Q: The target is a class IV aminotransferase from Kineosporia: MPDVKERWTGPGRFAPAPNLISPVEVADSWLVDDGRCRGLDLHRARFTRSCGGGERFFDDVVARLPRSGRWFPRVELAQGEFTVQVRPAPPIATEVALRLPGVPDPRRRPSVKGPDLETLVQLRAQTGDGREPVLLSPEGWVREGALSSLMWWRGEVLCAPPEGPGLLPSVTRALVLQIAAGRAQEVRFEQVQAEELAGLECWSMSALHGIRSTGNQVRREAWQAELLGLAAEM

The starting binder is a nanobody: EVQLVESGGGLVQPGGSLTLSCAASGFTSSIYFSAWYRQAPGKKRELVAYIIGEFLIVYMKSVKGRFTISRDNAKNSVYLQMNSLRAEDTAVYYCAATDSSGSKQYWGQGTLVTVSS

Computed backbone of the complex, before any changes:
Amino acid sequence: MPDVKERWTGPGRFAPAPNLISPVEVADSWLVDDGRCRGLDLHRARFTRSCGGGERFFDDVVARLPRSGRWFPRVELAQGEFTVQVRPAPPIATEVALRLPGVPDPRRRPSVKGPDLETLVQLRAQTGDGREPVLLSPEGWVREGALSSLMWWRGEVLCAPPEGPGLLPSVTRALVLQIAAGRAQEVRFEQVQAEELAGLECWSMSALHGIRSTGNQVRREAWQAELLGLAAEM
Amino acid sequence: EVQLVESGGGLVQPGGSLTLSCAASGFTSSIYFSAWYRQAPGKKRELVAYIIGEFLIVYMKSVKGRFTISRDNAKNSVYLQMNSLRAEDTAVYYCAATDSSGSKQYWGQGTLVTVSS
Repeated sequence: MPDVKERWTGPGRFAPAPNLISPVEVADSWLVDDGRCRGLDLHRARFTRSCGGGERFFDDVVARLPRSGRWFPRVELAQGEFTVQVRPAPPIATEVALRLPGVPDPRRRPSVKGPDLETLVQLRAQTGDGREPVLLSPEGWVREGALSSLMWWRGEVLCAPPEGPGLLPSVTRALVLQIAAGRAQEVRFEQVQAEELAGLECWSMSALHGIRSTGNQVRREAWQAELLGLAAEM
Repeated sequence: EVQLVESGGGLVQPGGSLTLSCAASGFTSSIYFSAWYRQAPGKKRELVAYIIGEFLIVYMKSVKGRFTISRDNAKNSVYLQMNSLRAEDTAVYYCAATDSSGSKQYWGQGTLVTVSS
């Protein structure tokens, strides 16, 4: 049954999940496009590290994923149970506007995907305008978007927030940094105020969309093409 | 004032190994190490290895499989184990870190690695 949540009951075995409302402890999602995925090994590493296990579950999920069509599976750990939902991929966009000014980061556990996900989805939905909220550190520096990582350009320099415990370990950010390393692209990790982003070429990055521009897309198209080219068969 | 000090550089033959270390001193808050960079003569500084969170690591293509970044938060130190060294690895190597709030990024002065027979 497409789009039905299933629970893992042991190696190679899944059963329909009860219709429960449970706090998500860990979640992960990635694009599956005709059986190809970007950074699947990184998604596996992030999920299993955060769960303290679940390698067999993750591998059993991958073995079951469709090899044709476009999908956005969601894996979760909640109340000691691993679940998967193989969802049709939502539409992929090339642009998104940032919601400014930024807001204090509401996350309880920024470095783990899952516990704050509902809060972040609600934050984005609050205004109904489709803009990406910008999350700020206690000192007022940009961390990331509610559901994305952010990078920006200063001339020919690709910039990103410094890595730290206030950021989610982003697979798409990691892949873009790999591309930058391969290009010998100058990269600067720096703090930025949310107001400054309005005047810069800025990227919102996520596992579903890859790179979205918040304005001028001069660089986005070439970088997105290379990012999509990192996809590999499952 | 926070200072990062790299060590472990030197002259090594092709195929050899070196371990680079970077330690922080003069800090009033915790330090979070995230990366090693290098700069070869006449080239731009390039990212060698980058730690994302506690468990995702990005390596530049030419060093993947030969270099290993690791971090010891208890010792406020980051390491780069370099194996199977090649002439093209000759560069000044820099570590990078932030304070625990992410307010400021720090760089060391670098340590020279020369790979030559």

How does it sit?

A: Every structure and binding effect here is a computed prediction, not a measurement. Numbering is sequential, without an antibody scheme.

The binder's CDR2 dominates. Tyr50 hydrogen-bonds to target Glu163 and Arg173, while Ile52, Phe55, Leu56 and Val58 cover a patch around target Leu42, Pro169 and Ala174. CDR1, CDR3 and the framework add further contacts.

Q: What happens with Tyr50 to Asp and Ser101 to Tyr in the binder?

A: Predicted affinity is far lower, and no reliable pose emerges. Aspartate removes a ring lying against target Leu177 and Phe189 and may repel target Glu163, though either change could be responsible.

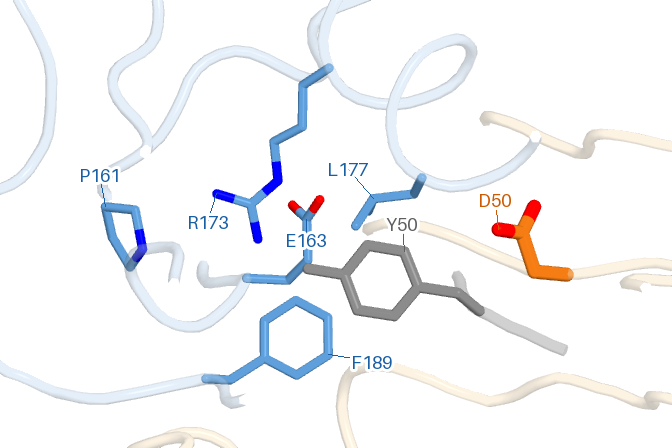
Tyr50 to Asp near target Glu163, Arg173 and Phe189, with the old side chain gray, the new orange and target residues blue. These views use one predicted model apiece and draw its polar contacts as dashes; the discussion ignores those that don't recur across predictions.

Q: And Phe33 to Tyr with Phe55 to Tyr?

A: This mutant ranks better and becomes the parent sequence. Position 33, previously without a stable contact, meets target Glu163. Ring 55 keeps target Pro169 but moves from a helix toward target Ser50, Ser111 and Val112. The whole pose shifts: Tyr50 loses target Glu163, while Tyr59 and Met60 reach target Gln178. Neither change can be credited alone.

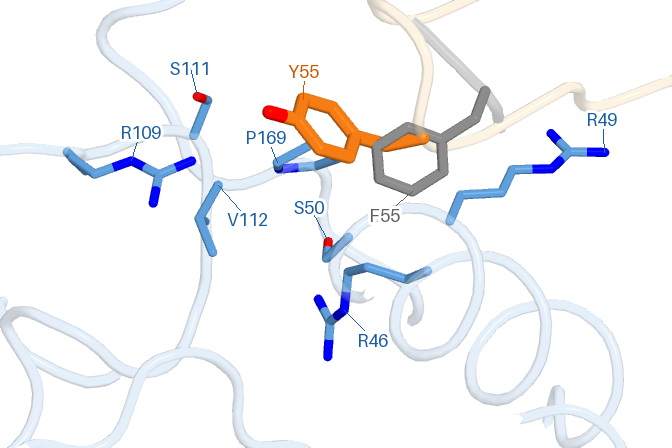
Phe55 to Tyr among target Arg49, Ser111, Val112 and Pro169.

Q: What about Glu54 to Asp with Val58 to Leu?

A: It scores far below the parent sequence. Asp54 gains a salt bridge to target Arg49, and Leu58 touches target Ala174 and Gln178 as valine did, but Tyr50 loses target Leu177. The longer leucine may nudge its neighbours out of place.

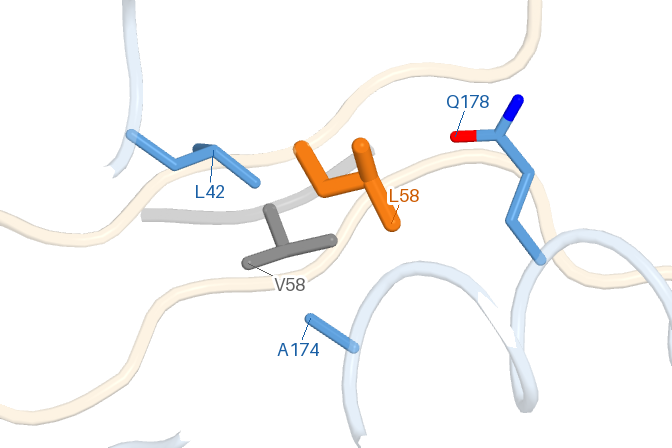
Val58 to Leu beside target Leu42, Ala174 and Gln178.

Q: Val58 to His and Asp99 to Met?

A: These are predicted to diminish binding sharply, leaving the pose uncertain. Asp99 only grazed target Pro165, so the likelier cause is a bulky, polar histidine where valine fitted against target Ala174.

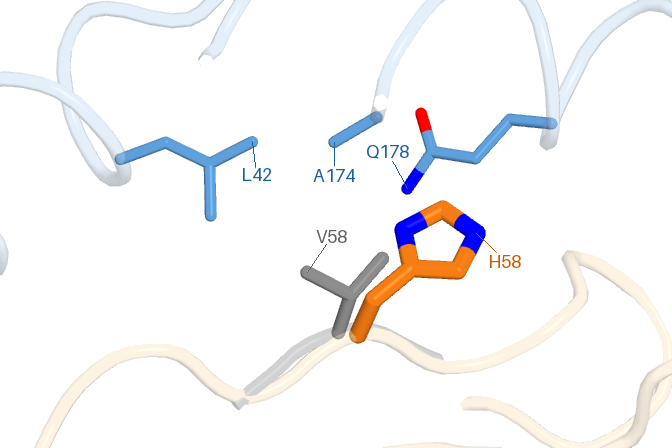
Val58 to His, overlaid on the parent pose, near target Ala174 and Gln178.

Q: How do Tyr55 to His and Ser100 to Val fare?

A: They rank far worse, with no dependable placement. Ser100 was peripheral, whereas Tyr55 lay against target Val112 and Pro169, a surface the smaller, more polar histidine may cover poorly.

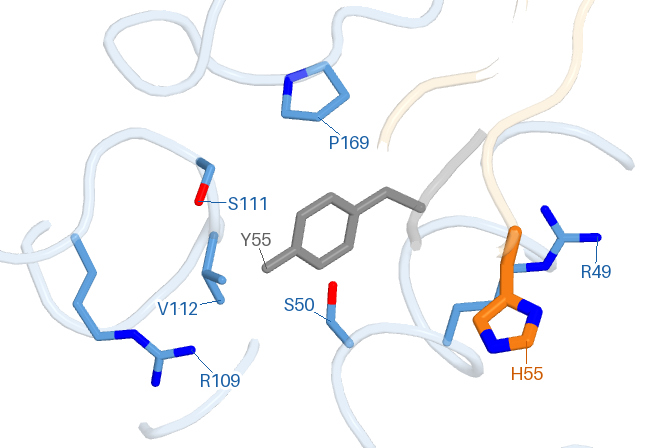
Tyr55 to His, overlaid on the parent pose, near target Val112 and Pro169.

Q: Tyr32 to Ser with Ser100 to Trp?

A: The pair is predicted to be strongly deleterious, and the pose is unresolved. Serine removes the ring resting on target Gly164 and Pro165, while tryptophan may crowd that same loop.

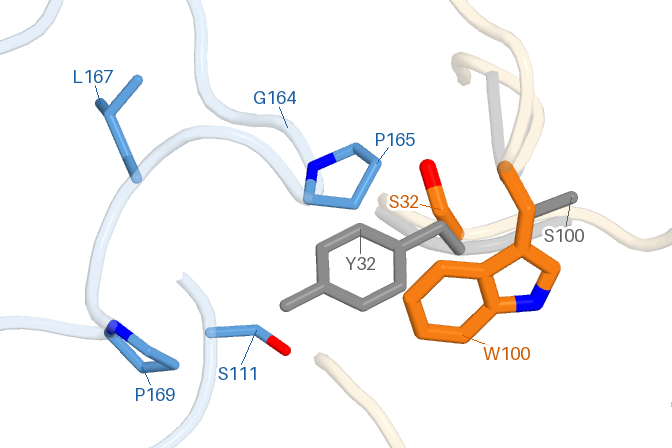
Tyr32 to Ser and Ser100 to Trp, overlaid on the parent pose, by target Gly164 and Pro165.

Q: What of Leu56 to Phe and Lys104 to Leu?

A: Predicted affinity is higher, and both changes carry forward. Leu56 touched target Leu42, Arg46 and Pro169; phenylalanine keeps these and adds target Ser170, Val171 and Ala174. Tyr55 moves back toward target Arg49. Position 104 makes no lasting contact either way, so fuller filling of this largely hydrophobic site is the likelier explanation.

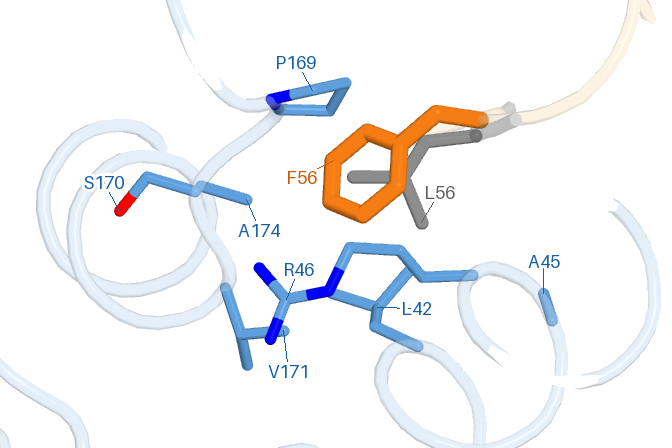
Leu56 to Phe among target Leu42, Pro169, Val171 and Ala174.

Q: Ile52 to Val, Val58 to Leu and Leu104 to Lys together?

A: That mutant ranks far worse. Val52 retains target Glu163 and Pro169, but position 58 loses target Leu42, and Met60 leaves target Gln178 and Ala181. Leucine at 58 again accompanies a large drop, suggesting limited room, although it is not tested alone.

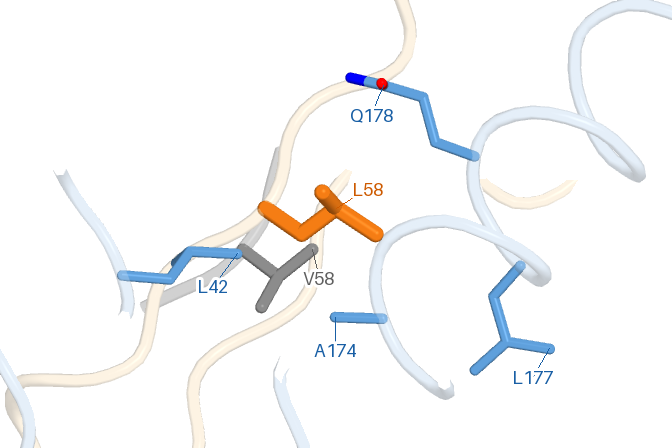
Val58 to Leu near target Leu42, Ala174 and Gln178.

Q: And Tyr50 to Phe with Phe56 to Tyr?

A: Predicted affinity falls steeply, without a trustworthy pose. One hydroxyl disappears near target Leu177 and another appears on the ring that lay against target Val171. Burying the new polar group may be costly, but the two effects cannot be separated.

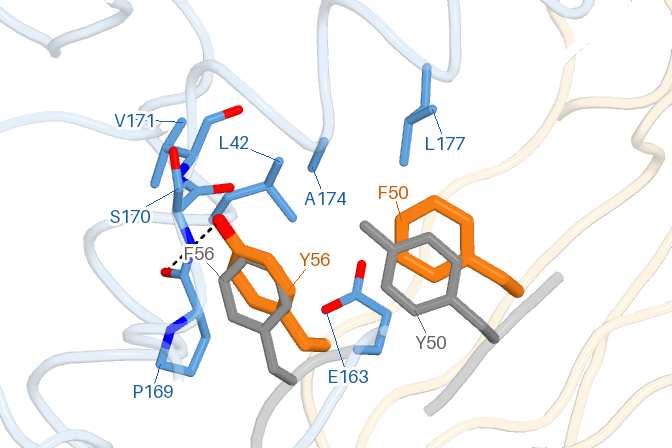
Phe56 to Tyr and Tyr50 to Phe, with target Pro169, Val171 and Leu177.

Q: Tyr33 to Phe and Glu54 to Asp?

A: These are predicted to be neutral, so the parent sequence stays. Either ring at 33 contacts target Glu163. Asp54 forms a salt bridge with target Arg49, which glutamate only brushed. Both effects may be small, or they may cancel.

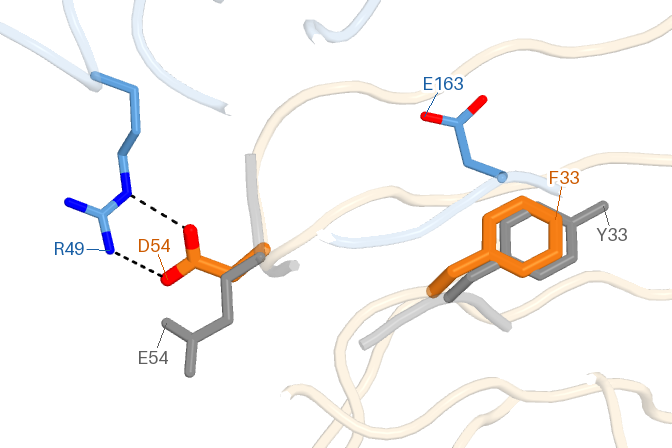
Tyr33 to Phe and Glu54 to Asp, with target Glu163 and Arg49.

Q: How about Ser34 to Ala, Glu54 to Asp and Thr98 to Val?

A: Together they are predicted to boost binding, giving a new parent sequence. Asp54 again pairs with target Arg49, while Phe56 loses target Arg46. Position 34 still has no stable contact, and 98 remains marginal. Since the same bridge appeared in the neutral mutant, contacts do not fully explain the gain.

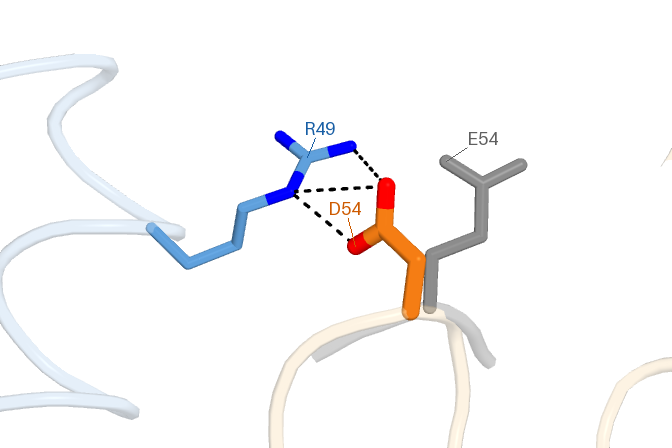
Glu54 to Asp beside target Arg49.

Q: Asp54 to Glu with Phe56 to Asn?

A: This scores far below the parent sequence and cannot be placed reliably. It gives up the aspartate paired with target Arg49, and a small polar amide probably cannot replace the ring spanning target Leu42, Pro169 and Val171.

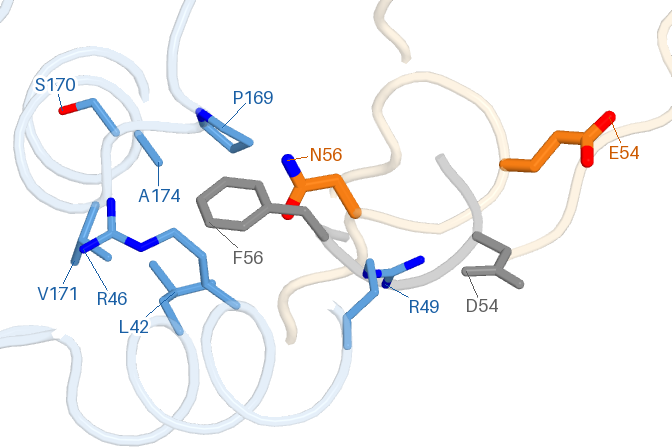
Phe56 to Asn and Asp54 to Glu, near target Leu42, Arg49 and Pro169.

Q: What follows from Tyr33 to Phe, Ile52 to Leu and Asp54 to Gly?

A: Predicted affinity is lower. Positions 33 and 52 keep their partners, but glycine forfeits the salt bridge to target Arg49, and Phe56 loses target Ala174. Either loss could contribute.

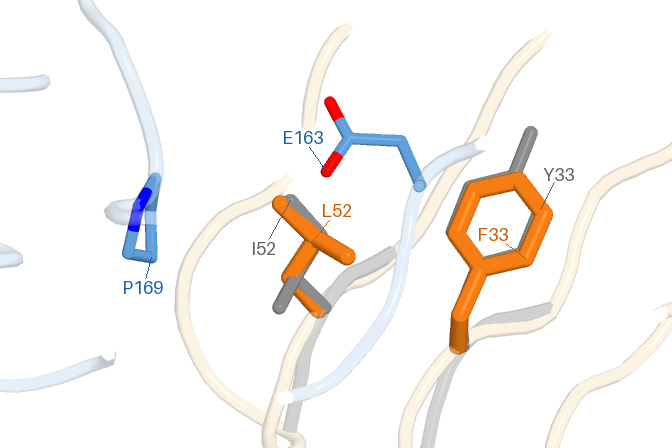
Ile52 to Leu and Tyr33 to Phe, beside target Glu163 and Pro169.

Q: Tyr32 to Phe, Phe56 to Tyr and Gly102 to His?

A: The mutant ranks far worse. Contacts at 32 and 102 are unchanged. Tyr56 hydrogen-bonds to the backbone of target Ser170 and Val171 but loses target Ala174, and Tyr55 loses target Arg46. The new bonds may not repay the cost of stripping water from the hydroxyl.

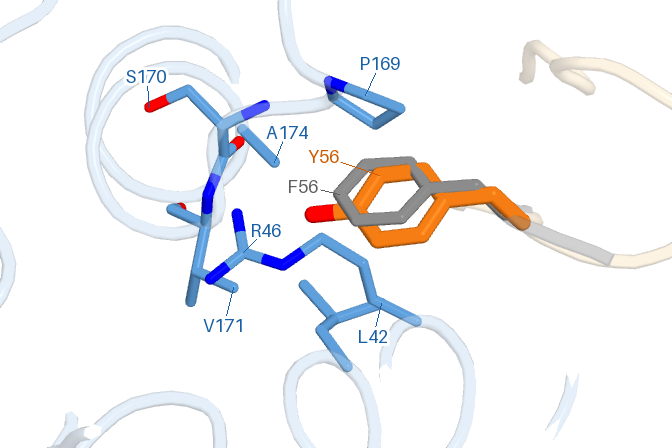
Phe56 to Tyr near target Ser170, Val171 and Ala174.

Q: And Tyr55 to Lys, Ile57 to Val and Tyr59 to Pro?

A: They are predicted to be highly deleterious, with no settled pose. Lysine puts positive charge where the ring met target Arg46 and Arg49, and proline may disrupt the backbone hydrogen bond from position 59 to target Gln178. Ile57 had little contact to lose.

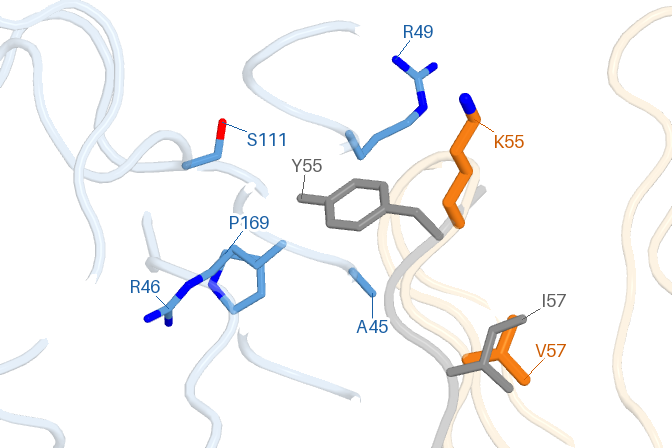
Tyr55 to Lys and Ile57 to Val, overlaid on the parent pose, near target Arg46 and Arg49.

Q: Phe56 to Leu with Ser103 to Arg?

A: Predicted affinity is much lower. Leucine keeps target Leu42 and Pro169 but misses target Ser170, Val171 and Ala174, and binder Ile52 and Met60 also lose contacts. Position 103 stays unengaged, which points to the missing ring.

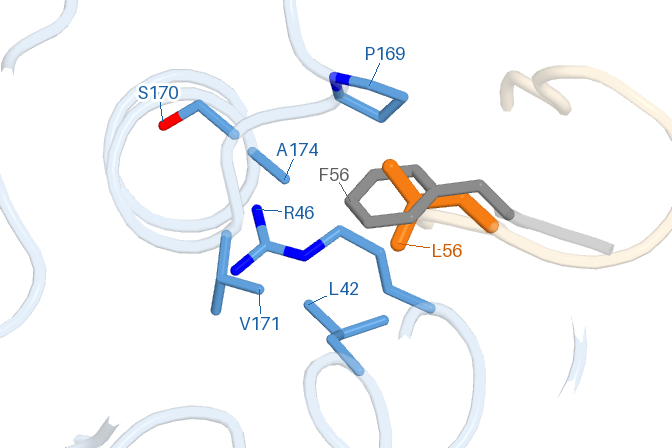
Phe56 to Leu among target Leu42, Pro169, Val171 and Ala174.

Q: Which design is best overall?

A: The mutant that added Ala34, Asp54 and Val98 to the earlier Tyr33, Tyr55, Phe56 and Leu104. It ranks far better than the start, with a confidently predicted interface.

Its sequence is: EVQLVESGGGLVQPGGSLTLSCAASGFTSSIYYAAWYRQAPGKKRELVAYIIGDYFIVYMKSVKGRFTISRDNAKNSVYLQMNSLRAEDTAVYYCAAVDSSGSLQYWGQGTLVTVSS

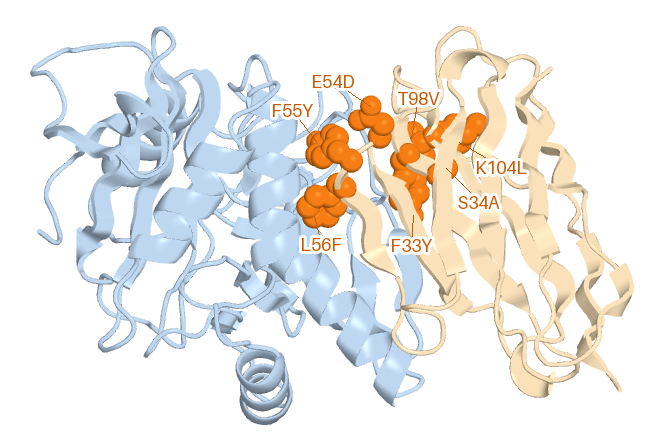
The final complex, with the target pale blue, the binder pale orange and side chains differing from the start as orange spheres.

Q: What does this target want from a binder?

A: The predictions favor a closely fitted CDR2: phenylalanine at 56 against target Leu42, Pro169 and Val171, compact valine at 58 by target Ala174, and tyrosine at 55 and aspartate at 54 beside target Arg49. Around these, rings at 32 and 33 and Ile52 cover the target loop from Glu163 to Pro169, Tyr50 meets target Leu177, and Met60 and the Tyr59 backbone hold target Gln178. Framework Lys44 pairs with target Glu186.

They disfavor smaller or more polar residues at 56, larger ones at 58, histidine or lysine at 55, and aspartate at 50. These preferences are inferred from combined changes, and an added hydrogen bond or salt bridge does not ensure a better rank when nearby packing is lost.